Biochemist: The target is a SpoIIAA-like protein from Celeribacter: MTVQTRIIDHGRLIFLRFTGVQTAASVETDIQNVRNLIGFRPDIPELVDLSDIIEDNIDYNGMRRLARIVNDQSLDSDFKKRIALYAPHESTFGSARMFSTLTELEEGNTVSQAFHTPEEALAWLGRPETRFEDLPDYDLIAAE

The starting binder is this nanobody: EVQLVESGGGLVQAGGSLRLSCVASGILDSNYLLAWYRQPPGNERDWVATILGDITAYADSVKGRFTVSRDNAKNTLYLQMNSLEPEDTATYYCWDKKRRIWGQGTLVTVSS

Predicted starting complex, target first:
Amino acid sequence: MTVQTRIIDHGRLIFLRFTGVQTAASVETDIQNVRNLIGFRPDIPELVDLSDIIEDNIDYNGMRRLARIVNDQSLDSDFKKRIALYAPHESTFGSARMFSTLTELEEGNTVSQAFHTPEEALAWLGRPETRFEDLPDYDLIAAE
Amino acid sequence: EVQLVESGGGLVQAGGSLRLSCVASGILDSNYLLAWYRQPPGNERDWVATILGDITAYADSVKGRFTVSRDNAKNTLYLQMNSLEPEDTATYYCWDKKRRIWGQGTLVTVSS
């Protein structure tokens, strides 16, 4: 039980929440499965909650592969796909920022950014909410 | 037990430069993320710079003034800080993601 992935708000937002111990292989599988979600479209923005990761050992090659997978999912989009990385813990913020840098260096239709707060992440995604608890369908997310 | 020891901090006038070092007692693996953070007086620790392989990333407040680098032969992570401002005053820490350990910190004070 290391990832929750849902399309919420009538197909307007993809929410991912990673928890516990993460590996490059597990995160790759989970990200690859995003395109298999019922209602997936390549331009739906993503909100990624990294606040409950205990540990990861993802190395350089792992991060490069994740960036390529993410960019491959947006290749057919008419718009740049936004991915907001919520990383409130200081030790995870640098990793999230490096992932964002790698997605910018790879060819694709994705832009990602790291944020310390839910308000900043939601605002960057163009959302009116200031807390994750206010998102449509949040009760389905919280049921985990 | 691997330890990280920062050094190179001190008092410097605004506009000056300092080079911080973070020496590890074990091998720093370039395939894993290494980072500099800082904690201004009375504030929370903030991310400054990250290096992973040959890729670097910087906080907006330091971009263009600070450079992170690594010397693998010496197991040392560096932070070159140029054009220092009083707002750069903080205790600077290095972070080894592979081992999930912090250094003890080195204090940088920038006077106007």

Where do they meet?

Structural biologist: All structures and binding effects here are computed, not measured. Numbering runs sequentially along each chain, without an antibody scheme. The target offers a loop from Ile54 to Asp59, neighbouring helical residues Tyr60 and Met63, and a helical surface from Glu90 to Leu105. The binder's CDR2 covers a hydrophobic patch around target Met98, CDR1 lies beside Asp59 and Tyr60, CDR3 reaches the acidic loop, and the framework meets the stretch from Glu90 to Arg97.

Biochemist: What does p.Thr50Trp do in the binder's CDR2?

Structural biologist: It is predicted to be severely damaging. Thr50 rests against target Met98, whereas the tryptophan candidate cannot be placed reliably on the target. The large indole probably lacks room, so threonine stays.

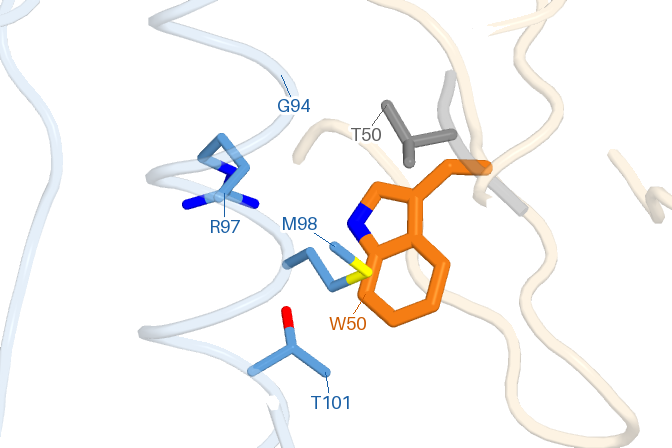
Binder change p.Thr50Trp, with the old side chain gray, the new one orange, and target Gly94, Arg97, Met98 and Thr101 blue. In every panel, a dashed line is a polar contact in that particular model; only those that persist from model to model count as bonds in the text.

Biochemist: And p.Leu33Ile, in CDR1?

Structural biologist: This too is predicted to be severely damaging. Leu33 contacts target Ser95, but isoleucine yields no dependable arrangement of the complex, leaving no new contacts to explain the loss. The parent sequence, our best so far, is unchanged.

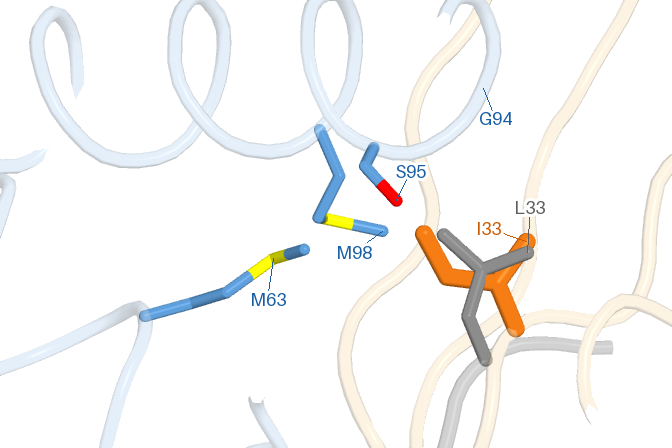
Binder change p.Leu33Ile with target Met63, Gly94, Ser95 and Met98.

Biochemist: How does p.Ile55Val fare in CDR2?

Structural biologist: It is predicted to be advantageous, and this candidate becomes the parent sequence. Both residues nestle against target Met98, Leu102 and Leu105. Valine, one carbon smaller, may fit that hydrophobic patch more comfortably, though the unchanged partners don't establish why.

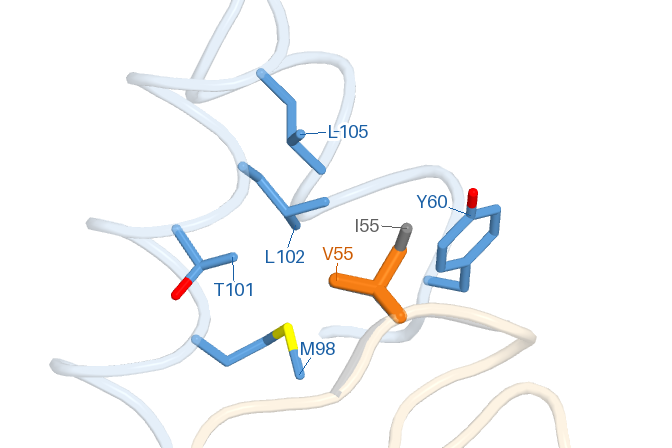
Binder change p.Ile55Val with target Met98, Leu102 and Leu105.

Biochemist: With Val55 in place, what about p.Leu33Ile?

Structural biologist: The prediction is that it is damaging, so leucine remains. Isoleucine keeps the contact with target Ser95 and adds Met63. Its branch nearer the backbone may be awkward in this background, but the contacts alone don't explain the penalty.

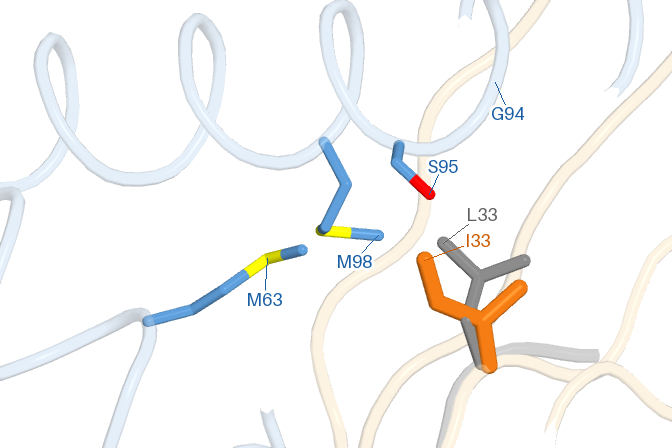
Binder change p.Leu33Ile beside target Met63, Ser95 and Met98.

Biochemist: What happens with p.Lys97Asn in CDR3?

Structural biologist: That change is predicted to be advantageous and joins the parent sequence. Beforehand, Lys97 forms a salt bridge with target Asp56 and a hydrogen bond to Ser95. Asn97 instead hydrogen-bonds to both the side chain and backbone of Asp56. A short amide may match this loop more precisely than a long, flexible lysine.

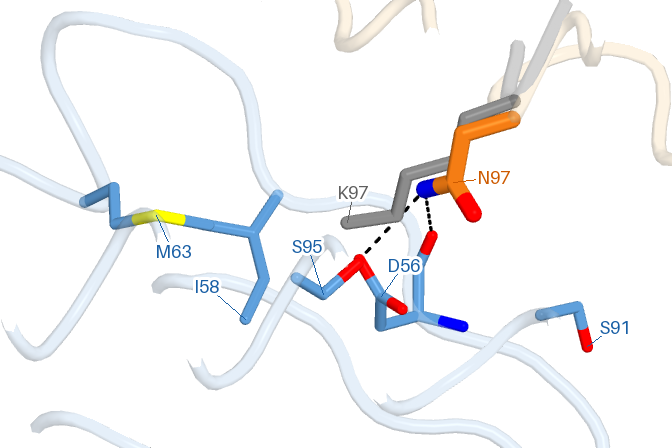
Binder change p.Lys97Asn with target Asp56, Ile58 and Ser95.

Biochemist: And p.Ile51Val, back in CDR2?

Structural biologist: It is predicted to be tolerated, with no real difference. Either residue only grazes target Met98, so trimming it probably alters little. Ile51 stays.

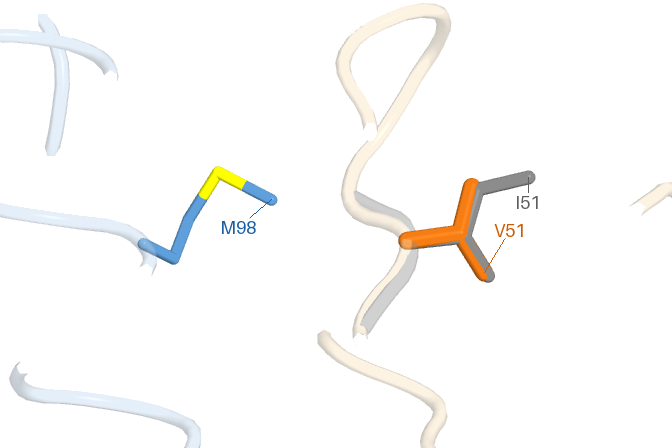
Binder change p.Ile51Val with target Met98.

Biochemist: What about p.Gly53Lys in the same loop?

Structural biologist: This candidate is predicted to be advantageous. Gly53 scarcely reaches target Tyr60, while lysine lies against it, and binder Leu33 gains a contact with target Met98. Lysine's hydrocarbon stretch plausibly gives the aromatic ring a surface that glycine cannot. The parent sequence now carries Lys53, Val55 and Asn97.

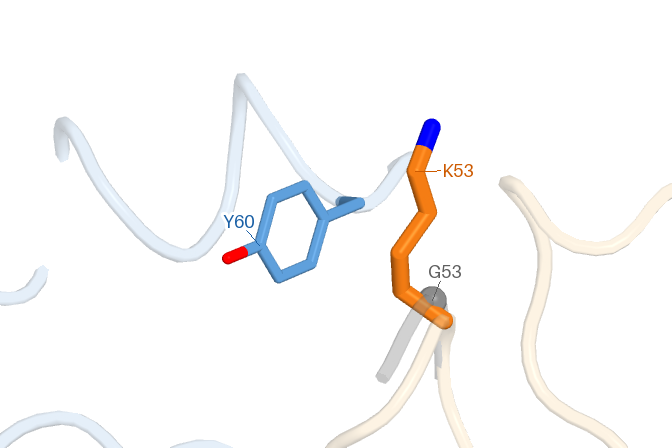
Binder change p.Gly53Lys with target Tyr60.

Biochemist: How does p.Leu33Ile behave in that background?

Structural biologist: Here it is predicted to be tolerated, about level with the parent sequence, and is not kept. Isoleucine retains target Ser95 and Met98 and adds Met63. Elsewhere, binder Tyr32 gains contact with target Asn57, and binder Tyr37 hydrogen-bonds to the backbone of target Ser91. The cost of this change apparently depends on the surrounding sequence.

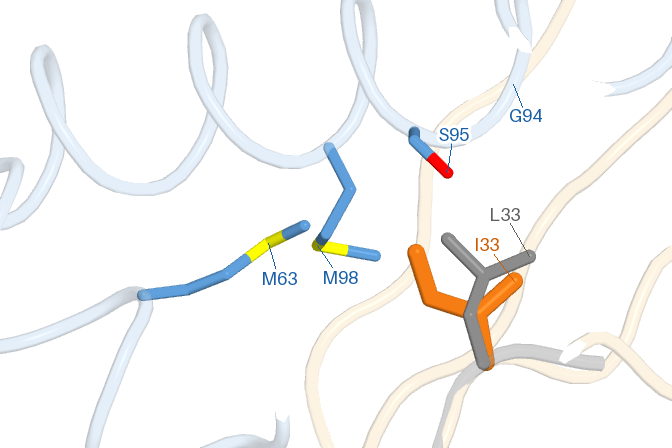
Binder change p.Leu33Ile near target Met63, Gly94, Ser95 and Met98.

Biochemist: What follows from p.Thr56Pro in CDR2?

Structural biologist: Proline is predicted to be tolerated without benefit, so threonine remains. Both merely brush target Met98 and Thr101. Binder Tyr32 picks up target Asn57 while binder Leu33 loses Met98, shifts that may offset each other or matter little.

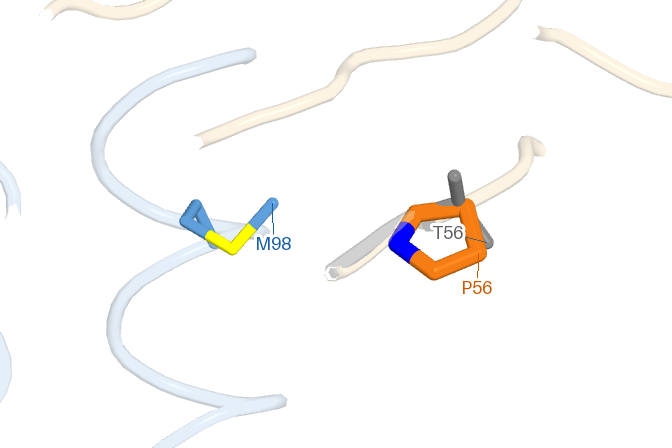
Binder change p.Thr56Pro with target Met98.

Biochemist: And p.Asn31Trp in CDR1?

Structural biologist: It is predicted to be tolerated, leaving things much as they are. Both residues make a backbone-to-backbone hydrogen bond with target Tyr60. Tryptophan also leans on that tyrosine, to no evident advantage, and Asn31 stays.

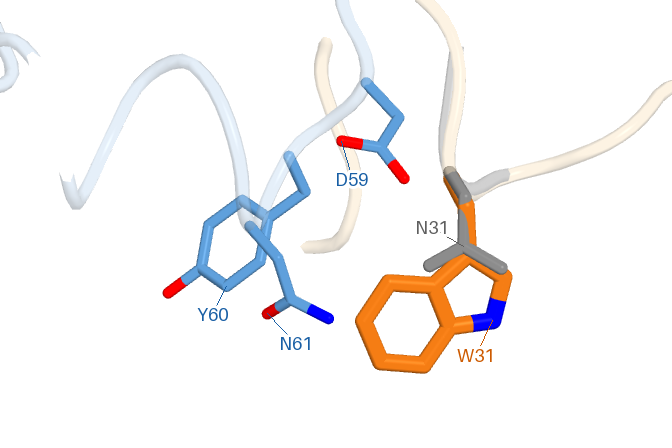
Binder change p.Asn31Trp with target Asp59, Tyr60 and Asn61.

Biochemist: What does p.Asn97Phe do in CDR3?

Structural biologist: The predicted effect is severely damaging. Phenylalanine gives up the hydrogen bonds to target Asp56 and sits against Ser91 and Gly94 instead. Target Glu90 also loses its salt bridge and packing with binder Arg45, and its contact with binder Trp102. The bulky ring seems both to remove a polar anchor and to disturb the framework's seating. Asn97 is retained.

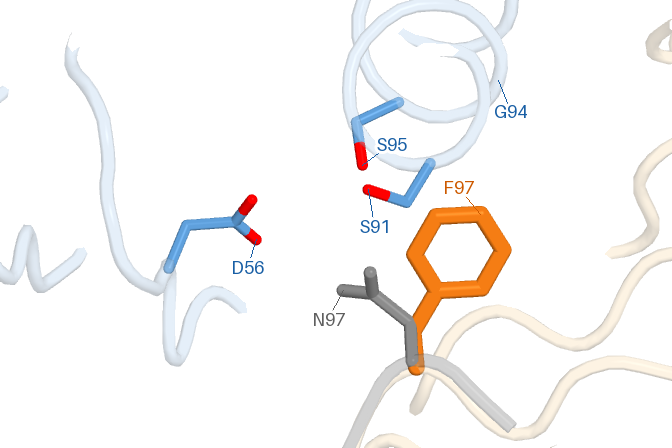
Binder change p.Asn97Phe with target Asp56, Ser91, Gly94 and Ser95.

Biochemist: How about p.Leu52Met in CDR2?

Structural biologist: Methionine is predicted to be tolerated but no better, so leucine stays. It preserves leucine's contacts with target Tyr60, Met63 and Met98 and adds Asp59, while binder Leu33 loses Met98. This patch appears to accept either hydrophobic side chain.

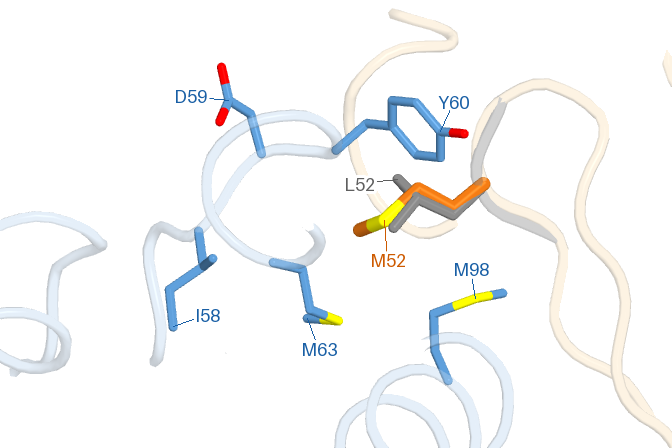
Binder change p.Leu52Met with target Asp59, Tyr60, Met63 and Met98.

Biochemist: What about p.Asn31Lys?

Structural biologist: That is predicted to be tolerated, essentially neutral, and is not adopted. The main-chain hydrogen bond to target Tyr60 persists, and binder Trp102 gains contact with target Ser91. The lysine makes no modelled salt bridge with nearby target Asp59.

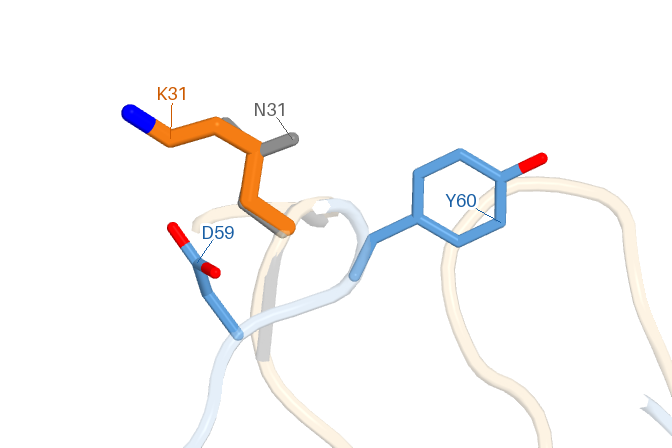
Binder change p.Asn31Lys with target Asp59 and Tyr60.

Biochemist: And p.Asn31Leu?

Structural biologist: Again the change is predicted to be tolerated without gain, and Asn31 remains. Leucine keeps the backbone bond and adds side-chain contact with target Tyr60. Such different residues faring alike suggests that this position works mainly through its backbone.

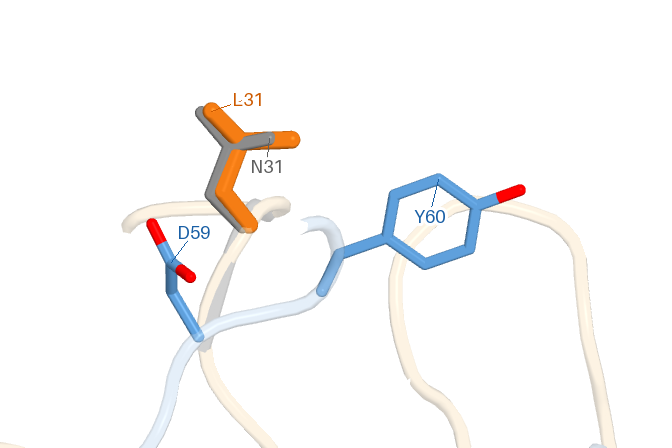
Binder change p.Asn31Leu with target Asp59 and Tyr60.

Biochemist: How does the candidate with p.Leu33Pro compare?

Structural biologist: It is predicted to be tolerated, roughly matching the parent sequence, which stands. Leucine rests on target Ser95 and Met98, whereas proline only skims Ile58, Met63 and Ser95. Close packing here seems dispensable in this background.

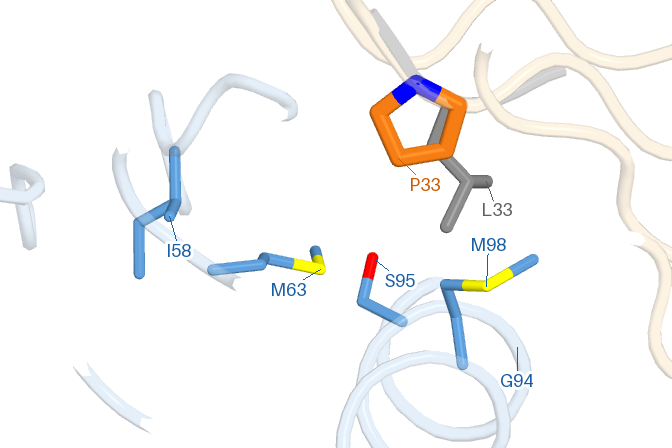
Binder change p.Leu33Pro with target Ile58, Met63, Ser95 and Met98.

Biochemist: What happens with p.Arg100Val in CDR3?

Structural biologist: Valine is predicted to be tolerated, with no net change, so arginine stays. Contact with target Glu55 survives, but the hydrogen bond to the backbone of target Ile54 disappears. Binder Tyr37 gains one to the backbone of target Ser91, which may compensate.

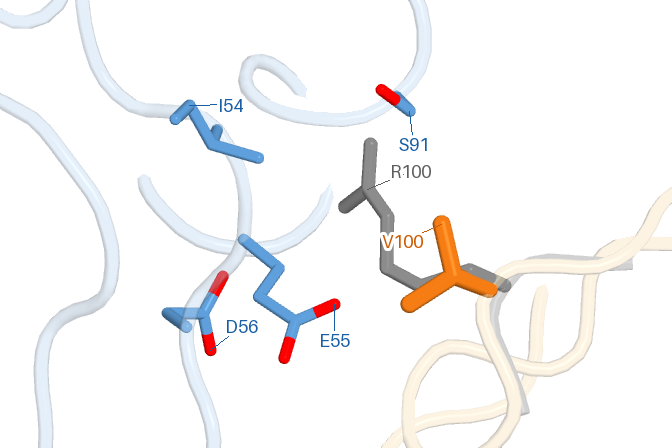
Binder change p.Arg100Val with target Ile54, Glu55, Asp56 and Ser91.

Biochemist: And p.Ile51Leu in CDR2?

Structural biologist: It is predicted to be tolerated, making little difference, and is not carried forward. Leucine, like isoleucine, hardly meets target Met98, and binder Leu33 loses its contact with that methionine. As with valine, position 51 looks peripheral.

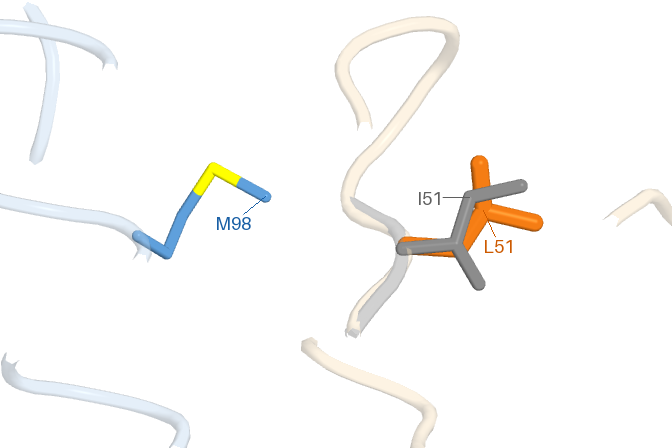
Binder change p.Ile51Leu with target Met98.

Biochemist: Which candidate is best overall?

Structural biologist: The one carrying p.Gly53Lys/p.Ile55Val/p.Lys97Asn. Together these changes are predicted to be strongly advantageous over the start, and the interface is modelled with confidence.

Its sequence is: EVQLVESGGGLVQAGGSLRLSCVASGILDSNYLLAWYRQPPGNERDWVATILKDVTAYADSVKGRFTVSRDNAKNTLYLQMNSLEPEDTATYYCWDNKRRIWGQGTLVTVSS

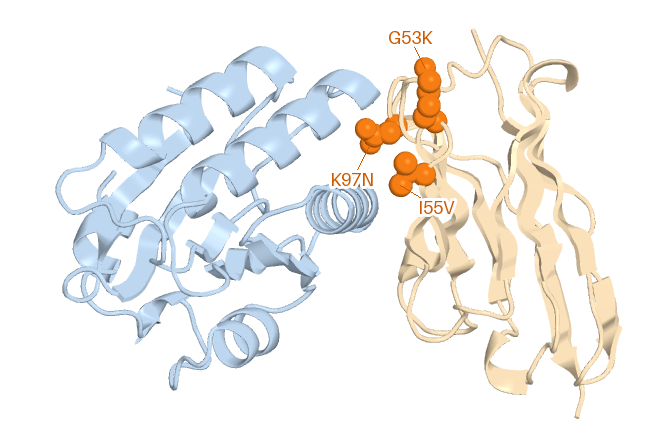
The whole final complex, with the target pale blue, the binder pale orange, and side chains that differ from the start as orange spheres.

Biochemist: So what does this target want from a binder?

Structural biologist: The predictions favor modestly sized side chains around target Met98: binder Thr50, leucine or methionine at 52, and valine over isoleucine at 55, facing target Leu102 and Leu105. They also favor lysine over glycine at binder position 53, against target Tyr60, and a short hydrogen-bonding asparagine at binder position 97 for target Asp56.

The framework supplies further modelled contacts, though no candidate varies them. Binder Tyr37, Arg45 and Trp102 gather around target Glu90, and binder Trp47 covers target Phe93, Gly94 and Arg97. Binder positions 31, 51, 56 and 100 accept the substitutions tried without improving.

The predictions argue against tryptophan at binder position 50 and phenylalanine at 97, and for caution with isoleucine at 33, which is tolerated only once Lys53 has joined Val55 and Asn97. Overall, they favor compact packing on the helical patch and well-placed hydrogen bonds to the acidic loop over simply adding bulk.